Q: The target is molybdopterin adenylyltransferase, from bacteria, and the binder is a minibinder of 77 residues.
Target sequence: MINIKIGVVVASDRASAGLYADESGKAIEQVLSEYLLNPLEFVYRLLPDEQDLLEQTLIELSDRASCALIVTTGGTGPALRDVTPEATEAICSKMLPGFGELMRATSLKYVPTAILSRQSAGIRGSSLILNLPGKPKSIRECLEAVFPAIPYCIDLIGGPFLEANTQNIQVFRPKK
Starting binder sequence: SSMSVSELYDELMDLLYEIFERAGGKAEFEVRAKKEGDDLKLRLRAFGELSEEDRRRLRDIMRRLREHSDNIELEFR

Predicted complex (target, then binder):
Amino acid sequence: MINIKIGVVVASDRASAGLYADESGKAIEQVLSEYLLNPLEFVYRLLPDEQDLLEQTLIELSDRASCALIVTTGGTGPALRDVTPEATEAICSKMLPGFGELMRATSLKYVPTAILSRQSAGIRGSSLILNLPGKPKSIRECLEAVFPAIPYCIDLIGGPFLEANTQNIQVFRPKK
Amino acid sequence: SSMSVSELYDELMDLLYEIFERAGGKAEFEVRAKKEGDDLKLRLRAFGELSEEDRRRLRDIMRRLREHSDNIELEFR
Repeated sequence: MINIKIGVVVASDRASAGLYADESGKAIEQVLSEYLLNPLEFVYRLLPDEQDLLEQTLIELSDRASCALIVTTGGTGPALRDVTPEATEAICSKMLPGFGELMRATSLKYVPTAILSRQSAGIRGSSLILNLPGKPKSIRECLEAVFPAIPYCIDLIGGPFLEANTQNIQVFRPKK
Repeated sequence: SSMSVSELYDELMDLLYEIFERAGGKAEFEVRAKKEGDDLKLRLRAFGELSEEDRRRLRDIMRRLREHSDNIELEFR
């Protein structure tokens, strides 16, 4: 099985965000480890909410570390310092709006304020970059919703073959 | 009393978040981690302003991780 590098970017300025950031980062690692059979290497970055630094970090994770999937948490709301979607759009060659649409639709089943989330997803080279909300409970909900499409997306952009653990998550690849 | 590598990894991540929160945007961290069964390869790079106490706490956890794996690296930048 092919070794998969996964970038995890936690963006937070605030002291109170420390409680959520800790749990959200752990949740991303845990959920993706449950979903994938491949050996995983996590490249974890903990950063302040600075757009230039987020852009540089996403570029490094894609271009230098060769992460197949880069997952962010934090910075997706409407506040002045929330810039993760802007950083993502700035460095991606393509945006995939369906990911954000489905994640918001899923979260709206639980809380009406999910409409405020600006989560997005984009392509850089052979990397899929996915913005997740900051709240730990939302991490699993959102990943469960969108992960079925992720392995095939990465096939299409020339990334490594992600082998899903079908006991934990179903994925879809069209038949050839 | 010996903690497992997984418990020490969690303790490290908790400490990084604590330091990050206290630093108010003046520190950042990179953790590269690969778990293969009971083995752990880990590299921590710490950037920016860290107090000598925080540096010591990071060194202590990393030293304890080295009791479980030869592939444990720490770099202050």
Structures and outcomes alike are computed rather than measured, so an experiment could show something different. The first round makes one substitution in the binder, G25I, in the loop after its first helix. How does it fare?

A: It is predicted to bind more weakly than the starting design, so the baseline stays as it is. The binder's Gly25 only grazes the target's Pro48, while Ile25 packs against it properly. The extra contact therefore doesn't explain the result. One inference is that a bulky side chain costs this loop more than the added greasy contact returns.

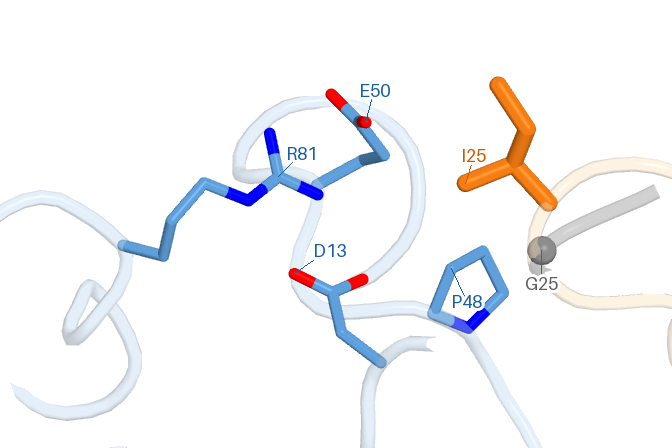
Close-up of G25I, with the old side chain in gray, the new one in orange and target residues Asp13, Pro48, Glu50 and Arg81 in blue. Here and below, any dashes link polar atoms that lie close in one sampled model; the description keeps to bonds found in a majority of the models.

Q: The next round changes two residues on the binder's first strand, R32L/K34Q. Both positive charges go, one replaced by a greasy side chain and the other by a neutral polar one. What happens?

A: The predicted effect is negative, and neither substitution is kept. In the baseline, Arg32 forms a salt bridge with the target's Glu41 and packs on Val43, though it also sits near the like-charged Lys5. Leu32 keeps only the Val43 packing. Lys34 packs on Glu41 and hydrogen-bonds to the target's Asn3; Gln34 keeps the packing but loses that bond. Elsewhere, the binder's Tyr17 gains packing on Val10 but loses its hydrogen bond to the backbone of Ala21, and Phe20 no longer packs on Pro48. The likely reason is lost positive charge beside Glu41, but the pair can't be split into separate effects.

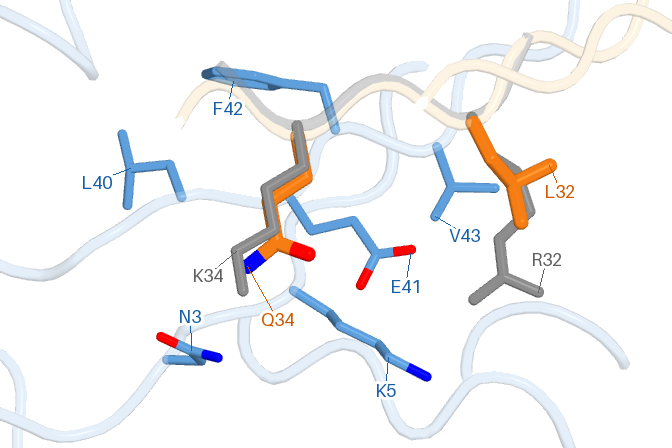
Close-up of R32L/K34Q, with target residues Asn3, Lys5, Leu40, Glu41, Phe42 and Val43.

Q: Now V31F, on the same strand: a small greasy side chain becomes a large aromatic one. Better or worse?

A: Inferior by the score, so Val31 remains. Its direct contacts look the same either way: a backbone-to-backbone hydrogen bond with the target's Tyr44, plus packing on that residue. The differences lie on the helix, where Tyr17 trades its hydrogen bond to the backbone of Ala21 for packing on Val10, and Phe20 loses Pro48. Perhaps the larger ring fits less easily here, but the contacts at position 31 don't show why.

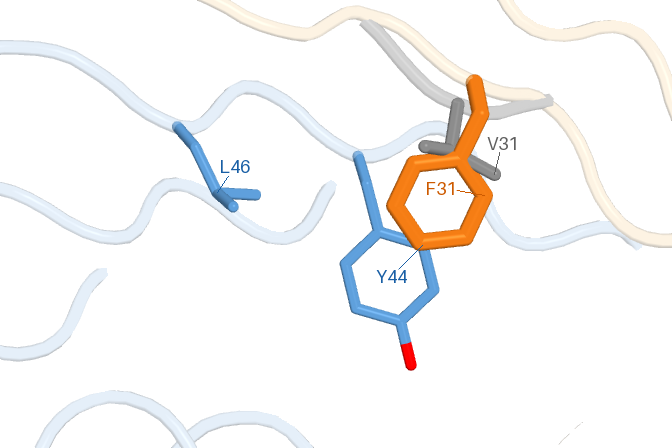
Close-up of V31F, with target residues Tyr44 and Leu46.

Q: The next round moves to the binder's first helix with Y9K/D14S. One substitution adds a positive charge, and the other removes a negative one. What is the verdict?

A: This pair is expected to be a stronger binder, and both substitutions carry forward into a new baseline. Tyr9 hydrogen-bonds to the target's Glu29, whereas Lys9 forms a salt bridge with it. Asp14 has a salt bridge with Lys26 but lies close to the like-charged Asp22; Ser14 gives up the first, escapes the second and hydrogen-bonds to Asp22. Tyr17 also gains packing on Val10, while Arg32 loses its salt bridge with Glu41. Better charge matching with the two acidic target residues is a fair inference, though the round doesn't show which substitution matters more.

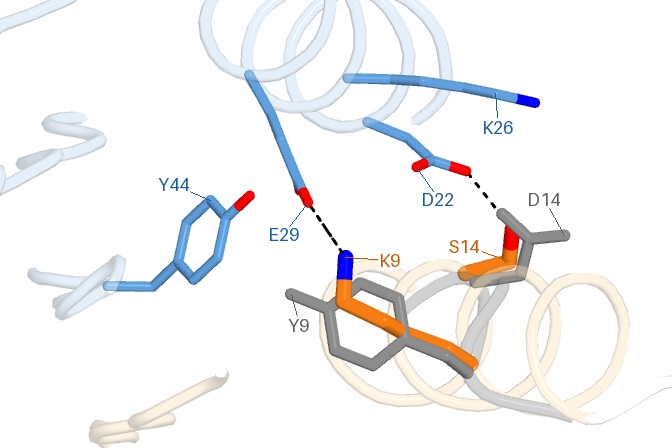
Close-up of Y9K/D14S, with target residues Asp22, Lys26, Glu29 and Tyr44.

Q: On that new baseline, E28W replaces an acidic side chain with a large aromatic one, at the start of the first strand. Does it help?

A: No, it is predicted to bind more weakly, and Glu28 stays. Glu28 forms a salt bridge with the target's Arg45 and packs on Leu47 and Leu53; Trp28 keeps only Leu47. The binder's Glu30 picks up a salt bridge with Arg45, but Tyr17 loses Val10 and Phe29 loses its packing on Leu46. The simplest inference is that an uncharged ring is a poor trade for a negative charge facing Arg45.

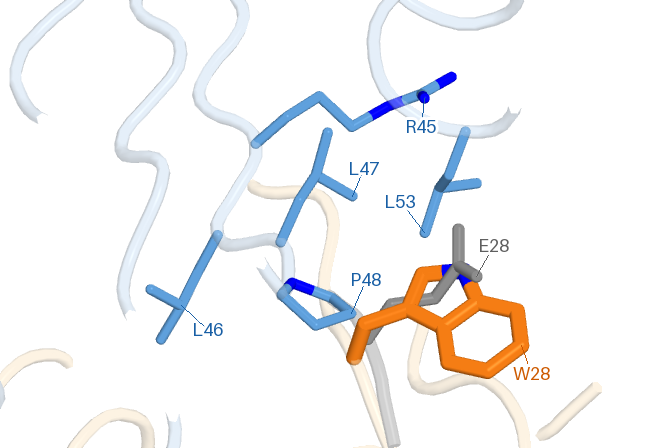
Close-up of E28W, with target residues Arg45, Leu46, Leu47, Pro48 and Leu53.

Q: Back to position 32 for R32K, which swaps one positive side chain for another. Is there a difference?

A: Hardly any: the two score about the same, and the baseline keeps Arg32. Both side chains pack on the target's Val43. Arg32 sits close to the like-charged Lys5, a clash not seen with Lys32, yet losing it brings no clear predicted gain. Since the charge is the same, a near tie is unsurprising.

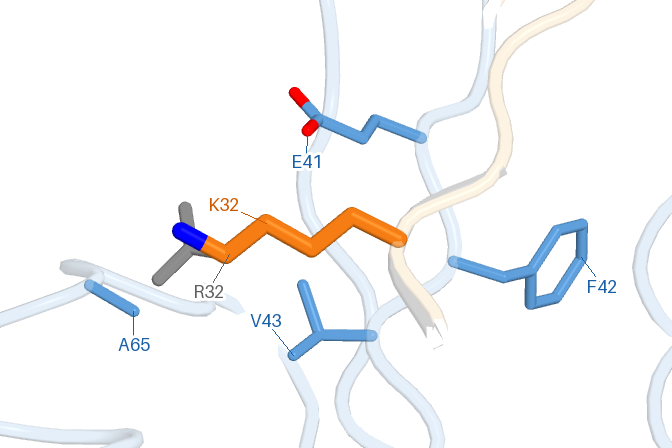
Close-up of R32K, with target residues Glu41, Phe42, Val43 and Ala65.

Q: Next comes F20Y/G25M. Position 20 is on the first helix and gains a hydroxyl group; position 25, in the loop, gains a long greasy side chain. How do they do together?

A: Much worse: the pair is expected to be a far weaker binder, and neither substitution is kept. Phe20 packs on the target's Ser12, Leu46, Leu47 and Pro48, and Tyr20 keeps all but Ser12. Met25 packs on Pro48, which Gly25 barely reaches. Salt bridges even appear from Glu30 to Arg45 and from Arg32 to Glu41, while Glu28 loses Leu47 and Phe29 loses Leu46. A polar hydroxyl in a mostly greasy patch may hurt, but the size of the drop isn't explained by the contacts, and the blame can't be divided.

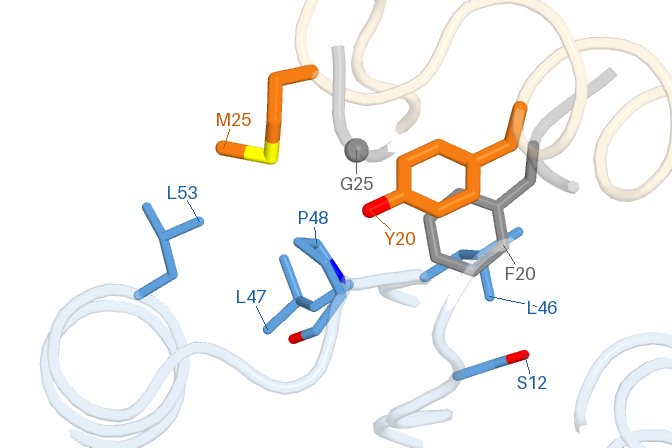
Close-up of F20Y/G25M, with target residues Ser12, Leu46, Leu47, Pro48 and Leu53.

Q: What about E28D, which keeps the negative charge at position 28 but shortens the side chain?

A: It comes out level with the baseline, which is left unchanged. Asp28 retains the salt bridge with the target's Arg45 and the packing on Leu47, losing only Leu53. The backbone of the binder's Phe29 also gains a hydrogen bond to Arg45. The inference is that charge matters more here than the exact length of the side chain.

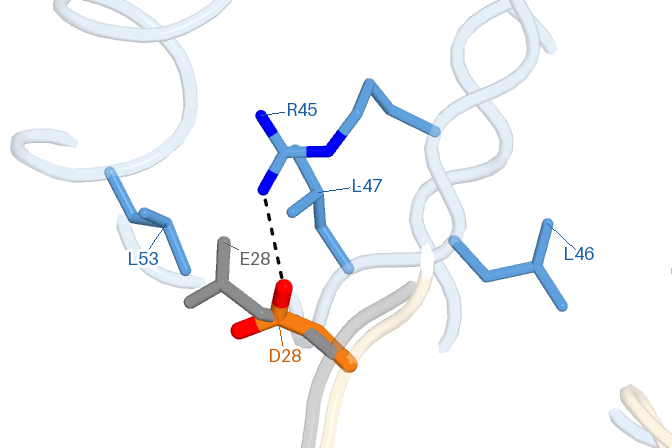
Close-up of E28D, with target residues Arg45, Leu46, Leu47 and Leu53.

Q: The following round tries E21M, near the end of the first helix, exchanging a charged side chain for a greasy one. What does it do?

A: Very little; no real change is predicted, and Glu21 stays. Glu21 packs on the target's Gly18, and Met21 packs on both Gly18 and Ala15. Glu21 has no charged partner on the target, which may be why its charge can go at so little cost.

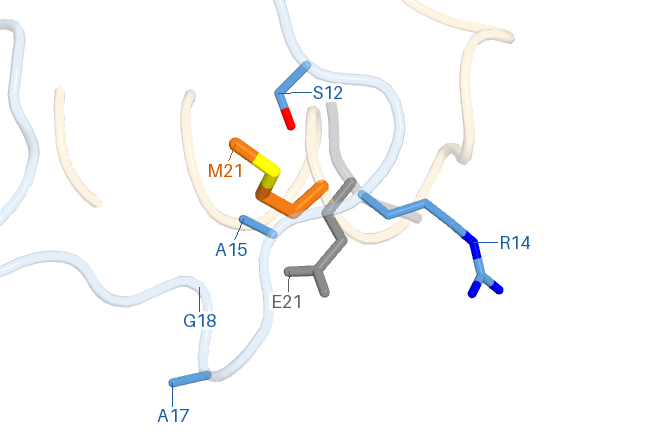
Close-up of E21M, with target residues Ser12, Arg14, Ala15, Ala17 and Gly18.

Q: L16F/Y17L alters two neighbors on the first helix, placing an aromatic ring at 16 and removing one at 17. Where does that lead?

A: To a large drop: the double substitution is far inferior by the score and is not adopted. In the baseline, Leu16 makes slight contact with the target's Leu46. Tyr17 packs on Val10, Ala21, Asp22 and Leu46, and hydrogen-bonds to the backbone of Ala21. The model can't place the changed binder reliably, so no new contacts can be read. Leucine has no hydroxyl to replace tyrosine's hydrogen bond, a plausible part of the loss, but Phe16 may share the blame.

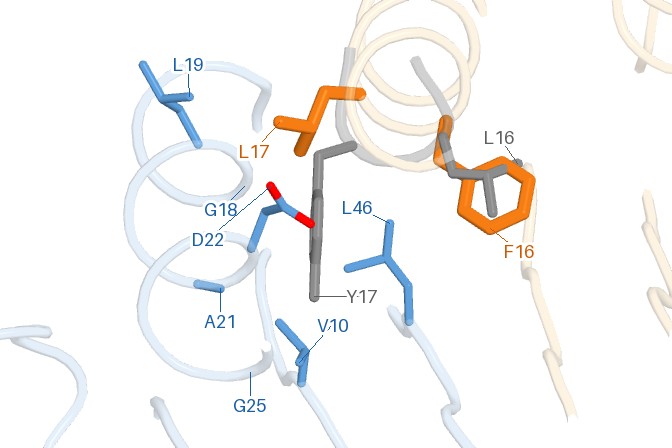
Close-up of L16F/Y17L, with target residues Val10, Gly18, Leu19, Ala21, Asp22, Gly25 and Leu46.

Q: Then A27W/R32W puts two large aromatic rings on the first strand. How does the prediction read?

A: Strongly negative, so Ala27 and Arg32 both remain. Ala27 has no steady contact with the target, while Arg32 packs on Val43 near Lys5. With both tryptophans in place, the binder's position is too uncertain for its contacts to be trusted. Bulk at 27 and lost positive charge at 32 are both possible causes, and this round can't tell them apart.

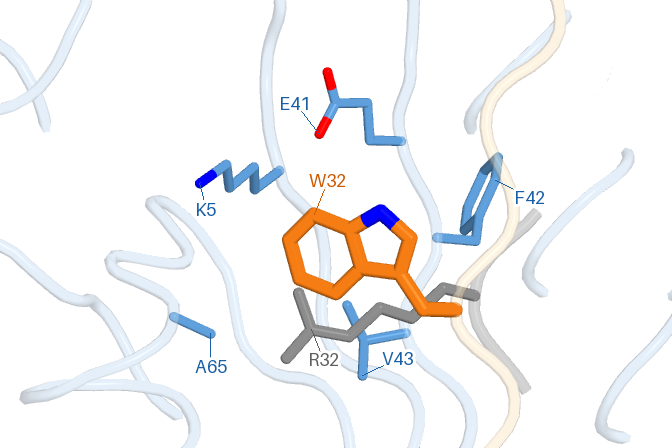
Close-up of R32W from the A27W/R32W round, with target residues Lys5, Glu41, Phe42, Val43 and Ala65.

Q: A27V/E28Y makes a smaller change at 27 and puts tyrosine at 28. Does this combination do any better against the baseline?

A: It still falls short: the predicted effect is negative, and neither substitution is retained. Val27, like Ala27, has no steady target contact. Tyr28 keeps Glu28's packing on Leu47 and Leu53 but not its salt bridge with Arg45. Glu30 gains one with that arginine, while Tyr17 loses Val10 and Phe29 loses Leu46. As with tryptophan at 28, the missing negative charge is a reasonable explanation, though Val27 could contribute.

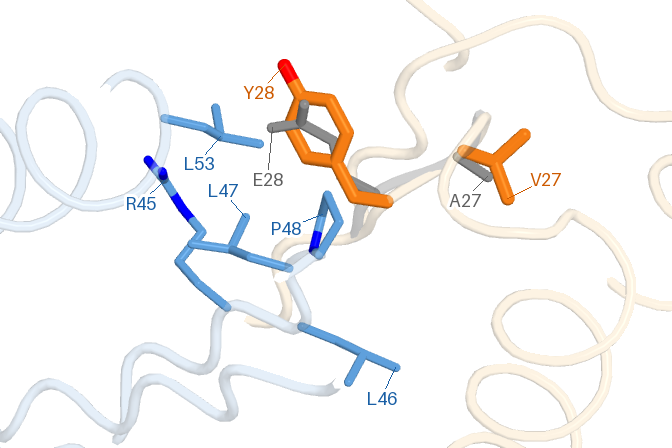
Close-up of A27V/E28Y, with target residues Arg45, Leu46, Leu47, Pro48 and Leu53.

Q: Position 27 is then tested alone, with A27G trimming the side chain to nothing. What is the outcome?

A: The glycine version is expected to be a weaker binder, and Ala27 holds its place. Gly27 lightly touches the target's Leu46 and Pro48, where Ala27 has no lasting contact. The contacts don't account for the loss.

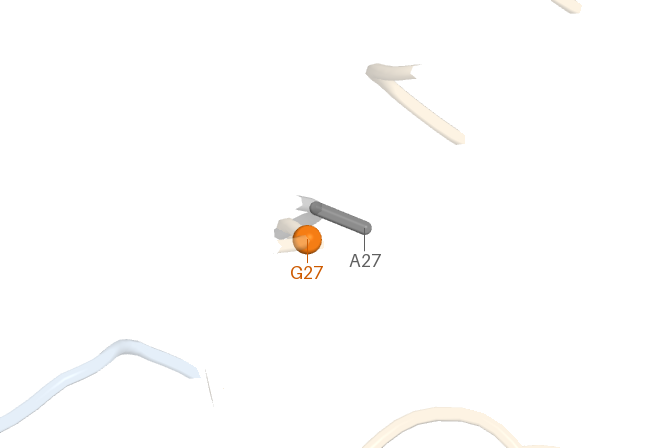
Close-up of A27G, where no target residue is close enough to be drawn.

Q: K34E reverses the charge at position 34, on the first strand. What follows?

A: A weaker predicted binder, so Lys34 stays. Both side chains pack on the target's Glu41, but Glu34 brings a negative charge up against another. Repulsion between like charges is the natural inference.

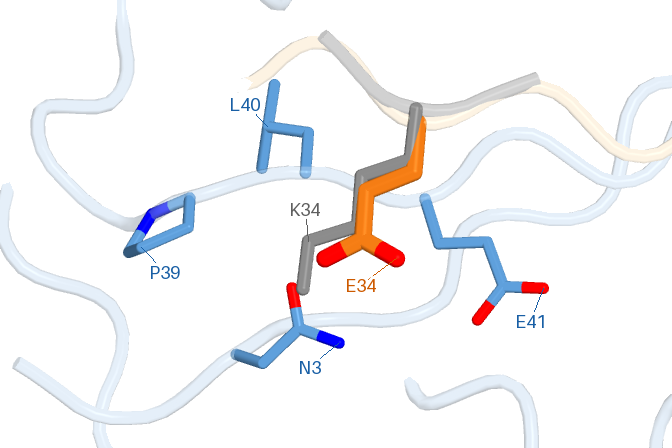
Close-up of K34E, with target residues Asn3, Pro39, Leu40 and Glu41.

Q: K9Q/E21D returns to the first helix, neutralizing position 9 and shortening the acidic side chain at 21. Is the pair an improvement?

A: No, it ranks below the baseline, and both changes are dropped. Lys9 has a salt bridge with the target's Glu29, while Gln9 has no steady contact. Asp21 swaps packing on Gly18 for packing on, and a hydrogen bond to, Ser16. Tyr17 and Phe20 both gain packing on Ala15, and Tyr17 hydrogen-bonds to Tyr44 but loses Val10; Ser14 loses its bond to Asp22. Losing the charge opposite Glu29 probably hurts, although Asp21 may also play a part.

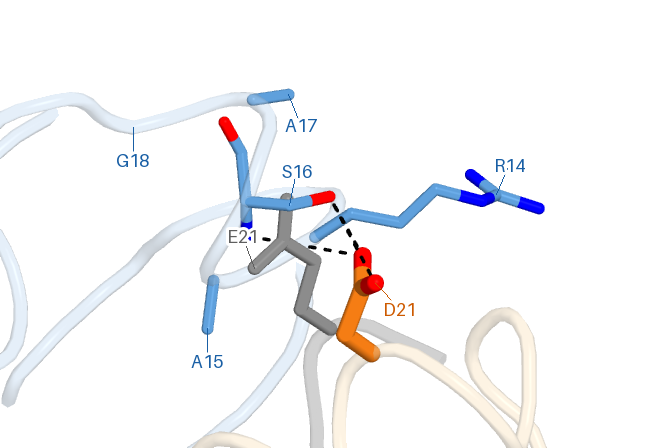
Close-up of E21D from the K9Q/E21D round, with target residues Arg14, Ala15, Ser16, Ala17 and Gly18.

Q: Next is E28Q/F29L, side by side on the first strand. Glutamine is close to glutamate in size but neutral, and leucine is greasy but not aromatic. How do they rank?

A: Far below the baseline, which survives intact. Gln28 loses the salt bridge with the target's Arg45 and makes only slight contact with Leu46, Leu47, Pro48 and Leu53. Leu29 keeps both the backbone-to-backbone hydrogen bond with Leu46 and the packing on it, and Ser14 gains a hydrogen bond to Lys26. The missing charge at 28 again looks costly, but losing the ring at 29 could add to the damage.

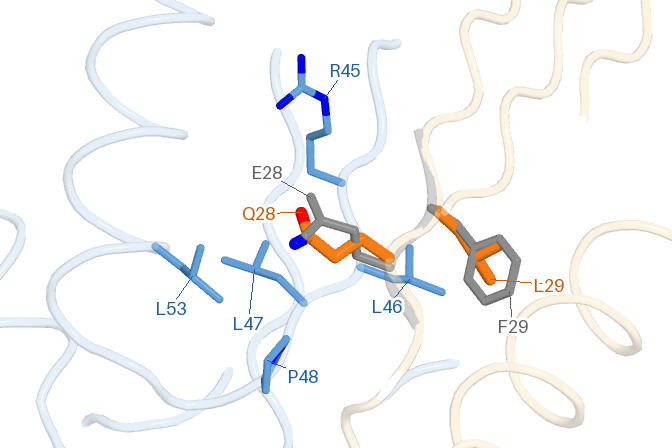
Close-up of E28Q/F29L, with target residues Arg45, Leu46, Leu47, Pro48 and Leu53.

Q: And M13Y, in the middle of the first helix, where a flexible greasy side chain becomes an aromatic one with a hydroxyl?

A: It is superior by the score, and Tyr13 enters the baseline. Met13 packs only on the target's Tyr44. Tyr13 packs on Tyr44, Lys26 and Glu29, and hydrogen-bonds to Glu29. Nearby, Ser14 gains a hydrogen bond to Lys26, and Tyr17 gives up Val10 for packing on Gly18 and a hydrogen bond to its backbone. This substitution stands alone, so the predicted gain belongs to it; a larger side chain that is both aromatic and polar plausibly suits this mixed patch.

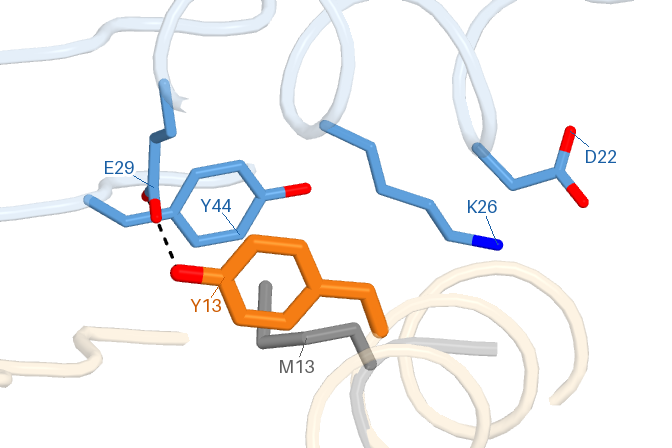
Close-up of M13Y, with target residues Asp22, Lys26, Glu29 and Tyr44.

Q: Which design ends up best, and how does it compare with the start?

A: The best is the last baseline, carrying Y9K, M13Y and D14S. It is predicted to bind far more tightly than the starting design, and its modelled interface is confident.
Final binder sequence: SSMSVSELKDELYSLLYEIFERAGGKAEFEVRAKKEGDDLKLRLRAFGELSEEDRRRLRDIMRRLREHSDNIELEFR

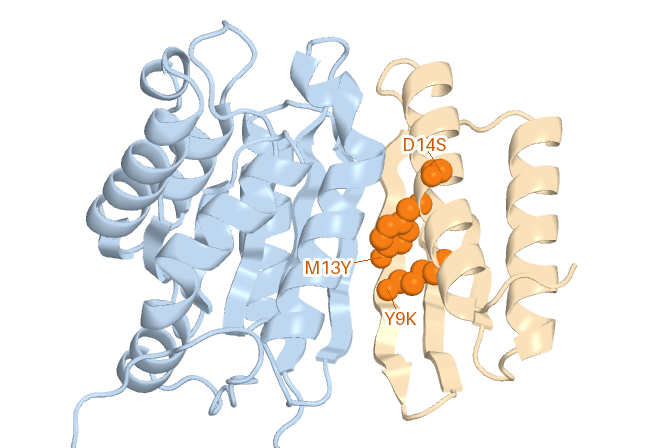
The whole final complex, with the target in pale blue, the binder in pale orange and the side chains that differ from the start as orange spheres.

Q: What, then, does this target want from a binder?

A: The predictions favor a helix and a strand working together. On the helix, they favor a positive side chain at 9 to meet the target's Glu29, and tyrosine at 13 to reach Lys26, Glu29 and Tyr44. Serine at 14 suits the spot between Asp22 and Lys26, though it was tested only alongside Lys9. Tyr17 and Phe20 are best left alone, a more tentative lesson because each was changed only with a partner. Position 21 tolerates a greasy side chain.

On the strand, backbone hydrogen bonds to Phe42, Tyr44 and Leu46 run through Ala33, Val31 and Phe29. Position 28 wants a negative charge for Arg45: aspartate matches glutamate, while every neutral replacement scores lower, two of them in combinations. Positions 32 and 34 appear to favor positive charge near Glu41; lysine does as well as arginine at 32, and glutamate at 34 is unfavorable.

The predictions advise against bulk at Gly25, phenylalanine at 31, and any of the replacements tried for Ala27, even though contacts explain little at those three positions. The broader lesson is to match the target's charges first, and not to assume that an added contact means stronger predicted binding.